Antibody variants against the helical surface of ribosomal protein L29

The antibody Fv in this study covered a mostly helical surface of bacterial 50S ribosomal protein L29, rich in arginine, lysine and glutamate and interrupted by a short loop. Every structure and binding effect described here was computed, and none was measured.

Target sequence: MEFTEDDLREAKRQIDSILHKLRETVKTLESKEHAERYRSQVTLTRRRIKAFEIANRLIEEKRQAVPD

Starting Fv: VH: QVQLVESGGGVVRPGRSLRLSCAASGFTGRVLFENWVRQAPGKGLEWVAYIHVKRGTTYYRDSVKGRFTISRDDSKNTLYLQMNSLRTEDTAVYYCARYEVSDDYGSDDDDDKEVWGLGTTVTVSS VL: DIVMTQSPLSLSVTPGEPASISCRSSQSLINDDGYNILDWYLQKPGHSPQLLIYLASELDSGVPDRFSGSGSGTEYTLKISRVEAEDVGVYYCMQSNESSSTFGQGTKLEIK

In silico complex, binder last:
């Protein structure tokens, strides 16, 4: 199934909202007094952030592609 | 990659003091926290002390509270363990361990990582 | 302190065969966010410990997928689907759901 420009724009907007929440979550977890209890959650959350940033890069590349 | 190297171990009598150092070299990310973990001869791993780098908060296992002090020199990226009133049961290999995070989410190889040193041996005997 | 109990304490495995290590905690390791705060470490002979699995079931970066973790609450399992010679060492479970992290006693894995 091909995705429209509107589909890609909306997907990016939703991912950006998720990324904002994840970044705020990781800041909170890293600043806790007993960060060792949340070490693994920090790792998981940061890996999810990286995954969504990759997805956003691919979406943006697809939006900029020029089909012949 | 980060390398952690402990030093300051040795053979001492009960009641004496030692200061362990853990120096970091190579590329480092942002250090969230560090630990000292020890391993007595023929035994398993035992957590000793913790420091949160940004907050400066410290915690200790009960058996070392009041005798051991964990600290850090941020300018040298070096962790310390001051061990006072040493007892024979403190005899162990002491490892430093750190948890680093990368703030560069665009890089292929910038994962969060837990790094352990090679260990330094402390022997407390009369 | 939370007591972590491993079984068996020793394993001897023929290369290519599976291995399974159990870990039991004296209290639930589920935190307020619903995560199991249980990690698995391997200490190879002559080396410092290395993380294998975090949050009971998440493989650390670079860990082969023949390793897997499962469990919840007070009972957890590490499995190796096909043991290789490089897997030799002592395996530890560890909880960090309290300020005092604690390790299990360790399980020594040897090649038969």
């Amino acid at each position: 199934m091909e995705f429209t420009e509107d589909d890609l724009r909306e997907a990016k907007r939703q991912i950006d909202s998720i990324l904002h929440k994840l970044r705020e979550t990781v800041k909170t977890l890293e600043s806790k007094e007993h960060a060792e209890r949340y070490r693994s959650q920090v790792t998981l959350t940061r890996r999810r952030i990286k995954a969504f940033e990759i997805a956003n890069r691919l979406i943006e590349e697809k939006r900029q592609a020029v089909p012949d | 990659q980060v390398q952690l190297v402990e030093s300051g171990g040795g053979v001492v009598r009960p009641g004496r003091s030692l200061r362990l150092s853990c120096a970091a070299s190579g590329f480092t990310g942002r250090v969230l926290f560090e630990n000292w973990v020890r391993q007595a001869p023929g035994k398993g791993l035992e957590w000793v002390a913790y420091i949160h780098v940004k907050r400066g908060t410290t915690y200790y296992r009960d058996s070392v509270k009041g005798r051991f002090t964990i600290s850090r020199d941020d300018s040298k990226n070096t962790l310390y363990l001051q061990m006072n009133s040493l007892r024979t049961e403190d005899t162990a290999v002491y490892y430093c361990a750190r948890y680093e995070v990368s703030d560069d989410y665009g890089s292929d190889d910038d994962d969060d990582k837990e790094v352990w040193g090679l260990g330094t041996t402390v022997t407390v005997s009369s | 302190d939370i007591v972590m109990t491993q079984s068996p304490l020793s394993l001897s495995v023929t290369p290519g065969e599976p291995a399974s290590i159990s870990c039991r905690s004296s209290q639930s390791l589920i935190n307020d966010d619903g995560y199991n705060i249980l990690d698995w470490y391997l200490q190879k002979p002559g080396h410092s410990p290395q993380l294998l699995i975090y949050l009971a079931s998440e493989l650390d970066s670079g860990v082969p997928d023949r390793f897997s973790g499962s469990g919840s609450g007070t009972e957890y399992t590490l499995k190796i689907s096909r043991v290789e010679a490089e897997d030799v060492g002592v395996y530890y479970c560890m909880q960090s759901n309290e300020s005092s992290s604690t390790f299990g006693q360790g399980t020594k894995l040897e090649i038969k």

Numbering runs sequentially along each chain. Antibody residues are marked VH or VL, and residues without a chain label belong to L29. In the starting model, the first two VH loops covered the region around Glu30, His34 and Glu36. VL lay against Ser40, Gln41 and Leu44, while the acidic CDR-H3 loop ran along the helix past Arg39, Thr43, Arg46 and Lys50. Each variant was made from the baseline, meaning the best design up to that point, and compared with it. Mutations were carried forward only when a variant became the new baseline.

The first variant was VL Tyr35Ile/Ile37Trp, in CDR-L1. The tyrosine had rested on Gln41 and Leu44, while the isoleucine only grazed Arg37 and Gln41. The calculation strongly disfavored the pair. No reliable bound arrangement emerged, so contacts could not show whether the lost ring or the added bulk was responsible.

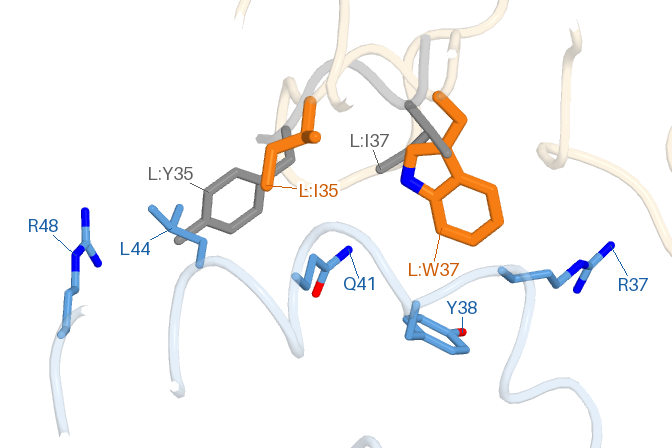
VL Tyr35Ile/Ile37Trp is shown near Arg37, Gln41 and Leu44, with old side chains in gray, new ones in orange and target residues in blue. Here and below, any dashes link polar atoms that lie close in one sampled model; the text goes by what most predictions agree on, which may be fewer bonds.

VH Asp112Ala replaced a CDR-H3 aspartate that lay against Arg46 without forming a salt bridge. This variant came out ahead in the prediction and became the baseline. The alanine sat against Thr43 and its backbone hydrogen-bonded to Arg47, which lost its bond to VL Tyr54. Nearby, VH Asp109 gained a backbone hydrogen bond to Lys50. Burying a carboxylate without a well-placed partner is costly, so a small neutral residue probably fitted better, even on this basic surface.

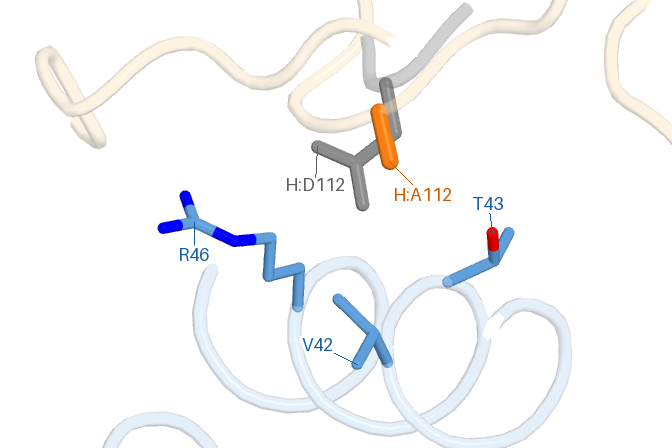
VH Asp112Ala is shown with target Val42, Thr43 and Arg46.

In VH Tyr59Asn/Asp108Glu, the original CDR-H2 tyrosine had touched and hydrogen-bonded to His34, and the CDR-H3 aspartate had bonded to Lys50 through its backbone. The variant scored about level with the baseline and was not kept. The asparagine made no lasting contact and the glutamate only brushed Lys50, suggesting that the old interactions contributed little.

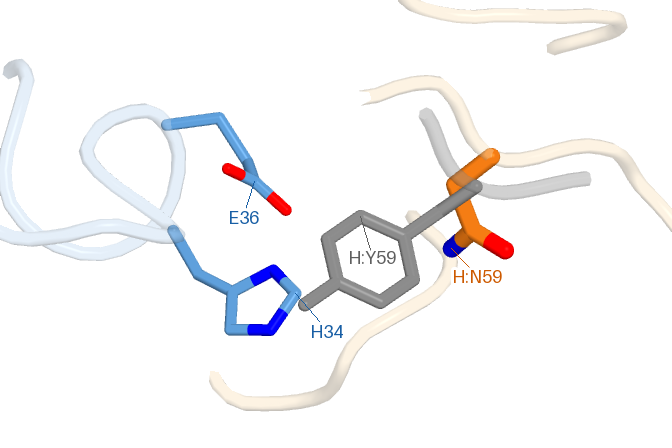
VH Tyr59Asn appears beside target His34 and Glu36.

VL Glu58Phe/Met94Tyr changed a CDR-L2 glutamate resting on Leu44 and a CDR-L3 methionine just within reach of Arg39. It scored below the baseline. The phenylalanine stayed on Leu44, and the tyrosine hydrogen-bonded to Glu36. However, VH Tyr50 lost its bond to Glu36 and VH Tyr59 its bond to His34. The new contacts may have displaced more useful ones, though neither mutation was tested alone.

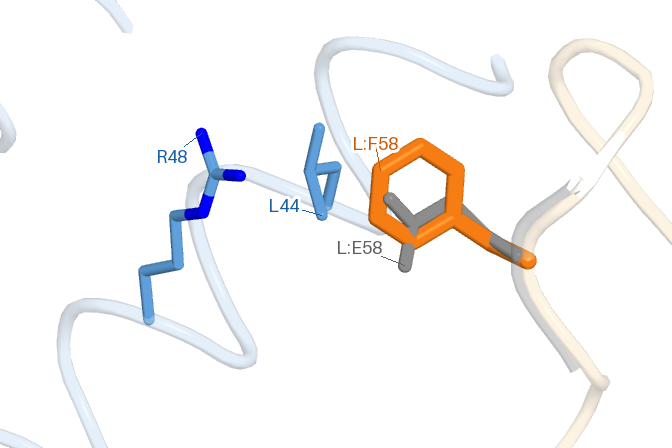
VL Glu58Phe is drawn with target Leu44 and Arg48.

VH His52Asn altered a CDR-H2 histidine that by then made only glancing contact with Glu30 and Ala35. The calculation showed no real preference, and the baseline stood. The asparagine was just as peripheral, skimming Lys32, Glu33 and Ala35, which probably explains the tolerance.

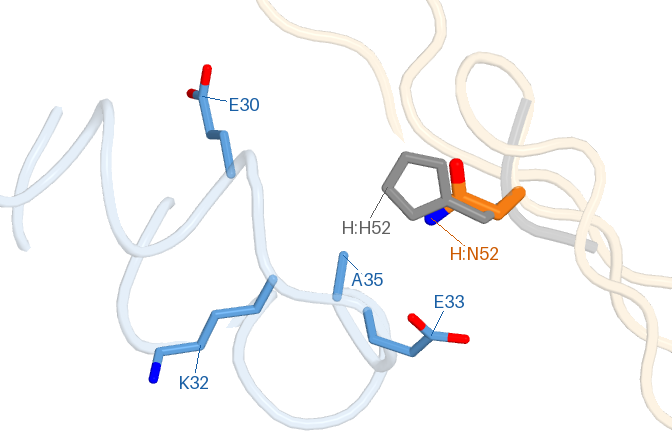
VH His52Asn is shown among target Glu30, Lys32, Glu33 and Ala35.

Next came VH Tyr50Lys/Gly106Asp. The CDR-H2 tyrosine had leaned on Glu36 and hydrogen-bonded to it, while the CDR-H3 glycine scarcely reached Glu53. The variant came out far behind in the prediction. The lysine formed a salt bridge with Glu36, but the aspartate found no steady partner, and VH Leu32 and VH Tyr59 lost their contacts with Glu30 and His34. A new charge pair apparently could not offset the loss of the ring, of glycine's flexibility, or of both.

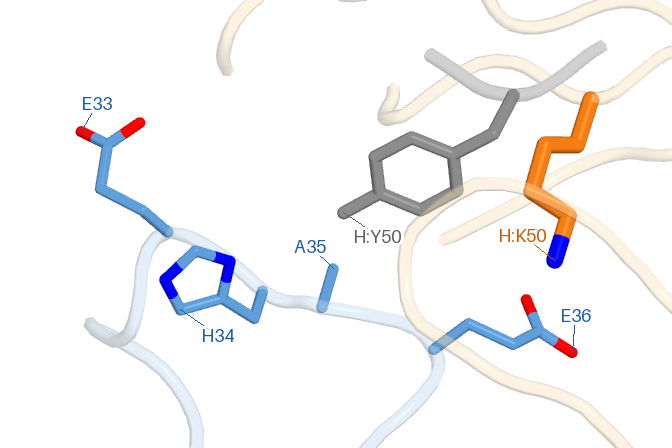
VH Tyr50Lys is shown against target residues Glu33 to Glu36.

VH His52Asn/Asp111Ser combined the earlier mutation of the histidine near Glu30 and Ala35 with one in CDR-H3, where the aspartate lay against Arg46 and Lys50. The calculation favored this variant, and both mutations entered the baseline. The serine stayed against Arg46 and hydrogen-bonded to that residue's backbone, VH Tyr105 gained contact with Lys50, and the asparagine had no stable contact. Because VH His52Asn alone had been neutral, the serine was the likely source of the gain, perhaps because a small hydroxyl could approach the helix more easily than a carboxylate.

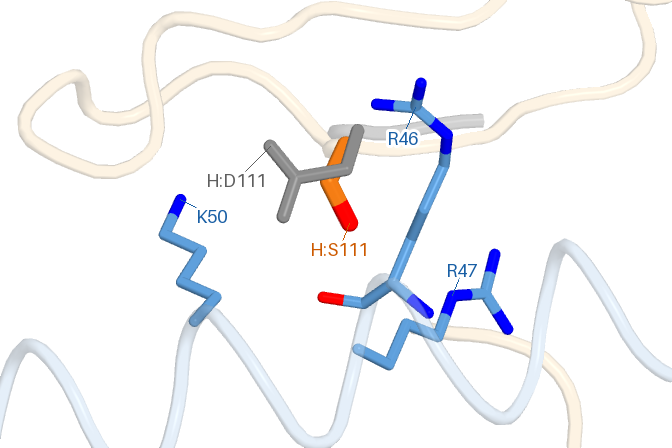
VH Asp111Ser appears with target Arg46, Arg47 and Lys50.

VH Ser102Gly/Tyr105Glu also lay in CDR-H3. Both old residues had hydrogen-bonded to Arg46, the serine through its backbone, and the tyrosine spread across Arg46, Ile49, Lys50 and Glu53. The pair scored below the baseline. Glycine preserved the backbone bond, but the glutamate did not settle on the target, and the salt bridges from VH Asp103 to Arg46 and from VH Asp110 to Arg47 disappeared. Losing the broad ring is a plausible cause, although glycine may also have loosened the loop.

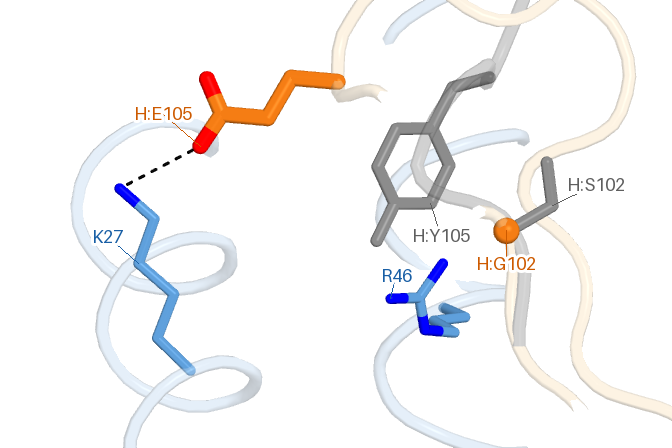
VH Ser102Gly/Tyr105Glu is shown with target Lys27 and Arg46, with the old binder laid onto the new pose.

VL Asn31Gln/Leu55Phe enlarged a CDR-L1 asparagine that hydrogen-bonded to Gln41 and a CDR-L2 leucine seated on Ser40, Gln41 and Leu44. It was heavily disfavored by the calculation. The glutamine bonded to the backbone of Arg37 instead of to Gln41, while the phenylalanine kept the leucine's neighbors. This patch may have little spare room, but the contacts alone did not explain so large a drop.

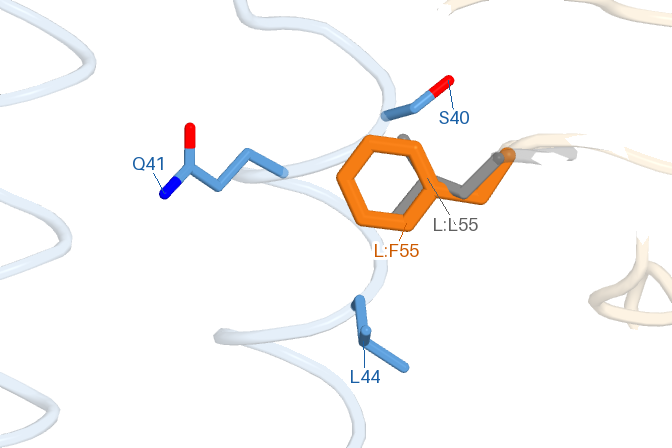
VL Leu55Phe is drawn beside target Ser40, Gln41 and Leu44.

VH Phe33Lys replaced a CDR-H1 ring that lay across Ala35, Glu36 and Arg39. The variant scored far below the baseline and could not be placed on the target with confidence. As a single mutation, it showed that this position mattered. A flexible cation was probably a poor substitute for a flat nonpolar surface, especially next to Arg39.

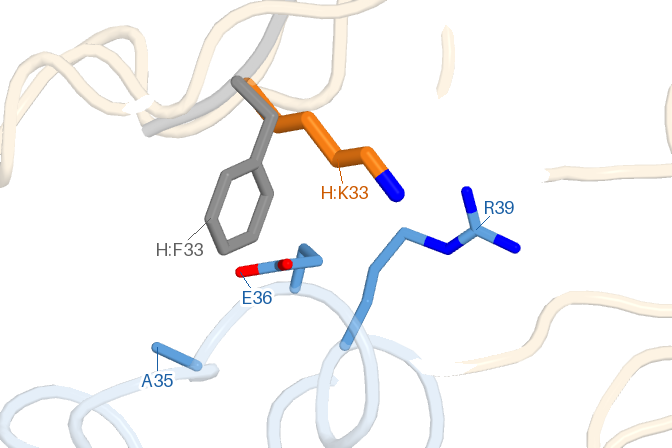
VH Phe33Lys is shown with target Ala35, Glu36 and Arg39, with the variant laid onto the earlier design's pose.

In CDR-L3, VL Ser99Arg changed a serine that hydrogen-bonded to Glu36. It came out behind in the prediction. The arginine formed no salt bridge with Glu36 and merely grazed His34. The short hydroxyl seems to have had a suitable reach, which the long side chain lacked.

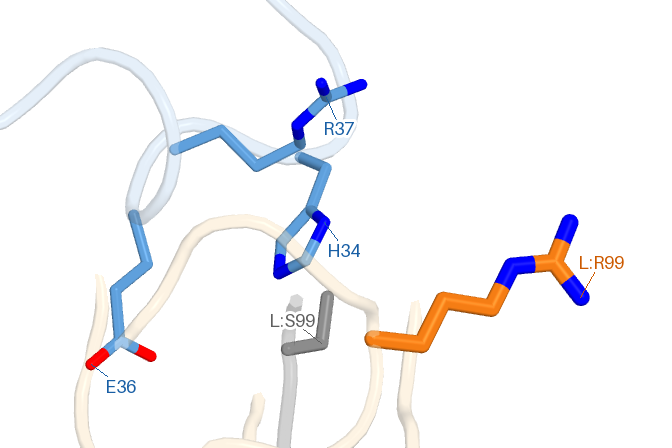
VL Ser99Arg appears near target His34, Glu36 and Arg37.

VL Tyr35Gly removed the side chain that covered Gln41 and Leu44. The calculation disfavored it. Glycine retained only a faint contact with Gln41, and VL Asp33 lost its hydrogen bond to the same residue. The ring therefore probably both supplied contact surface and helped position the rest of CDR-L1.

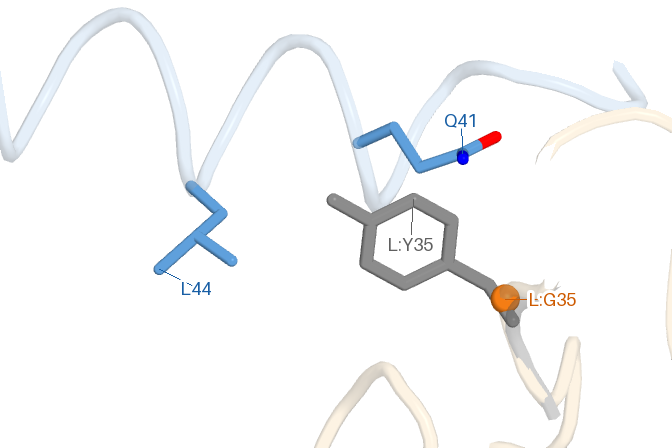
VL Tyr35Gly is shown with target Gln41 and Leu44.

VH Arg55Gly/VL Tyr35Ala shortened that same tyrosine over Gln41 and Leu44, along with a CDR-H2 arginine bonded to the backbone of Ser31. This combination scored far below the baseline. The glycine had no steady contact, and the alanine reached Gln41 but not Leu44. CDR-H3 contacts also shifted, with VH Ala112 losing its bond to Arg47. The result was consistent with a need for the ring, though the arginine's share could not be separated.

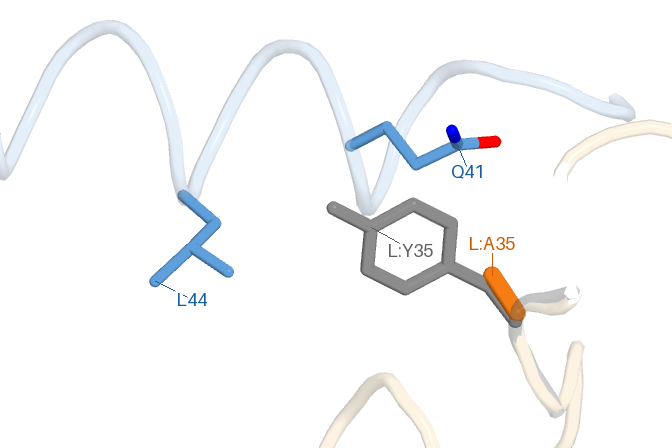
VL Tyr35Ala is drawn next to target Gln41 and Leu44.

VH Tyr105Phe/VL Tyr54Ala changed a tyrosine in each chain. The first had hydrogen-bonded to Arg46 and lain along the helix as far as Glu53, and the second, a framework residue, had covered Ser40, Thr43 and Leu44. In the prediction, the variant came out behind. The phenylalanine still touched Arg46, Ile49 and Glu53 but lost the hydrogen bond and the Lys50 contact, while the alanine hardly reached Ser40. Either loss could have accounted for the result.

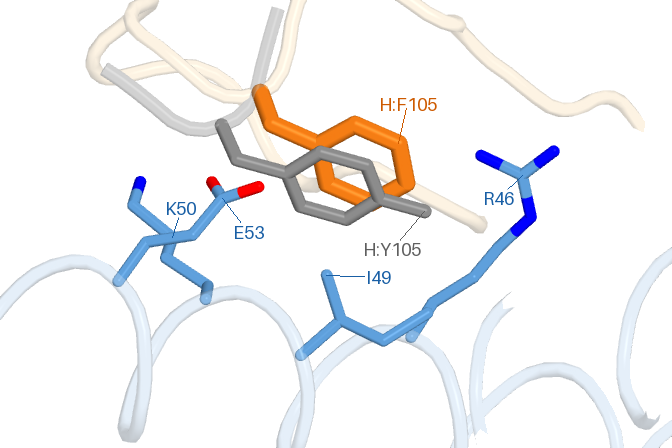
VH Tyr105Phe is shown along target Arg46, Ile49, Lys50 and Glu53.

VH Ser111Asp/VL Ser99Leu replaced serines that hydrogen-bonded to the backbone of Arg46 and to Glu36, respectively. The pair was disfavored by the calculation. The restored aspartate lay against Arg46 and Lys50, and the leucine against His34 and Arg37, with neither hydrogen bond surviving. This agreed with the earlier signs that a small hydroxyl suited each position.

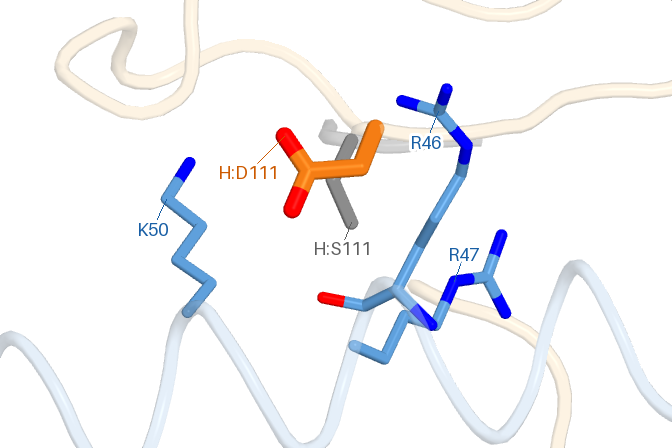
VH Ser111Asp appears beside target Arg46, Arg47 and Lys50.

VH Tyr50Phe/VL Ile37Leu altered the tyrosine that touched and hydrogen-bonded to Glu36 and the isoleucine that skimmed Arg37 and Gln41. It scored above the baseline, and both mutations were kept. The phenylalanine remained against Glu36 without the bond, and the leucine only brushed Arg37. The hydroxyl thus appeared dispensable when the ring stayed, but no new contact explained the gain, and neither mutation could be credited alone.

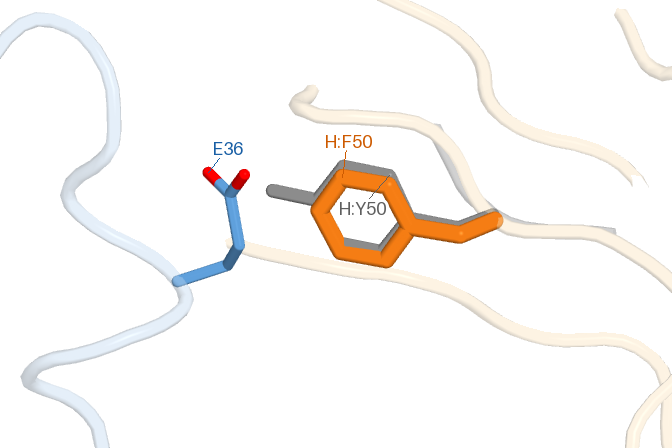
VH Tyr50Phe is shown with target Glu36.

VH Val101Lys/VL Met94Gln changed a CDR-H3 valine seated against Arg46 and the methionine at the edge of Arg39. The variant came out far behind in the prediction. The lysine formed a salt bridge with Glu30 but placed its positive charge close to Arg46, and both VH Arg30 and VH Leu32 lost their contacts with Glu30. The glutamine remained marginal near Arg39. Repulsion and competition for Glu30 are plausible causes, although an effect of the VL mutation could not be excluded.

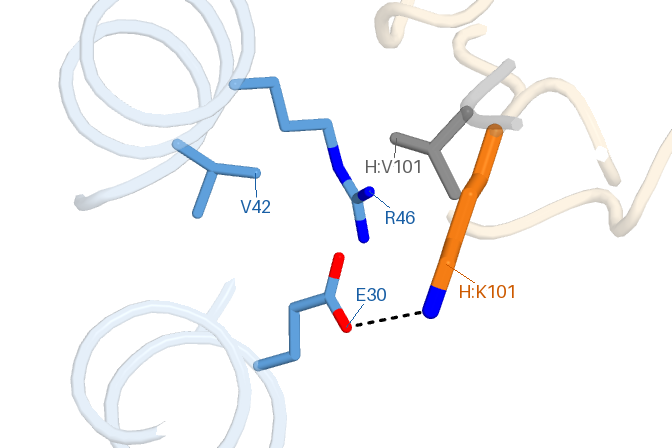
VH Val101Lys is drawn with target Glu30, Val42 and Arg46.

The best design overall carried VH Tyr50Phe/His52Asn/Asp111Ser/Asp112Ala and VL Ile37Leu. It scored far above the starting Fv, and its interface was predicted with confidence.

Final Fv: VH: QVQLVESGGGVVRPGRSLRLSCAASGFTGRVLFENWVRQAPGKGLEWVAFINVKRGTTYYRDSVKGRFTISRDDSKNTLYLQMNSLRTEDTAVYYCARYEVSDDYGSDDDSAKEVWGLGTTVTVSS VL: DIVMTQSPLSLSVTPGEPASISCRSSQSLINDDGYNLLDWYLQKPGHSPQLLIYLASELDSGVPDRFSGSGSGTEYTLKISRVEAEDVGVYYCMQSNESSSTFGQGTKLEIK

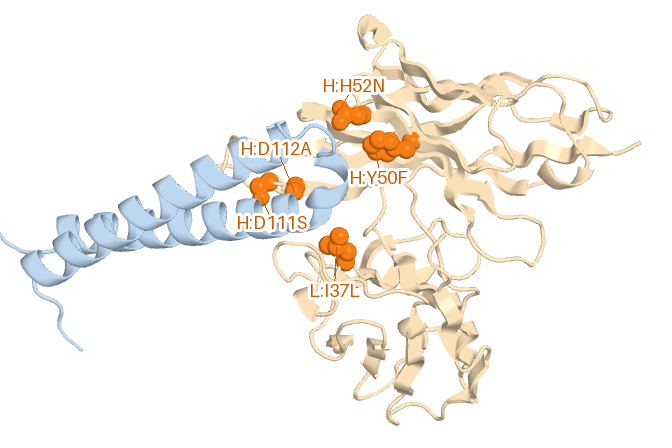
The final complex is shown with L29 in pale blue, the Fv in pale orange and the side chains that differ from the start as orange spheres.

Against this surface, the predictions favor aromatic rings laid along the target: VH Phe33 over Ala35, Glu36 and Arg39, and VL Tyr35 over Gln41 and Leu44. Paired mutations suggest the same for VH Tyr105, VH Phe50 and VL Tyr54. Small residues are preferred close to the helix, with alanine at VH 112 and hydrogen-bonding serines at VH 111 and VL 99. The best model also retains acidic partners for the target's arginines: VH Asp103 for Arg46, VL Asp60 for Arg47, and VH Glu114 and VL Asp39 for Arg39. The predictions argue against aspartate at VH 111 or VH 112, against trading the rings for charged or tiny side chains and, less certainly, against adding bulk near Gln41 or more positive charge beside Arg46.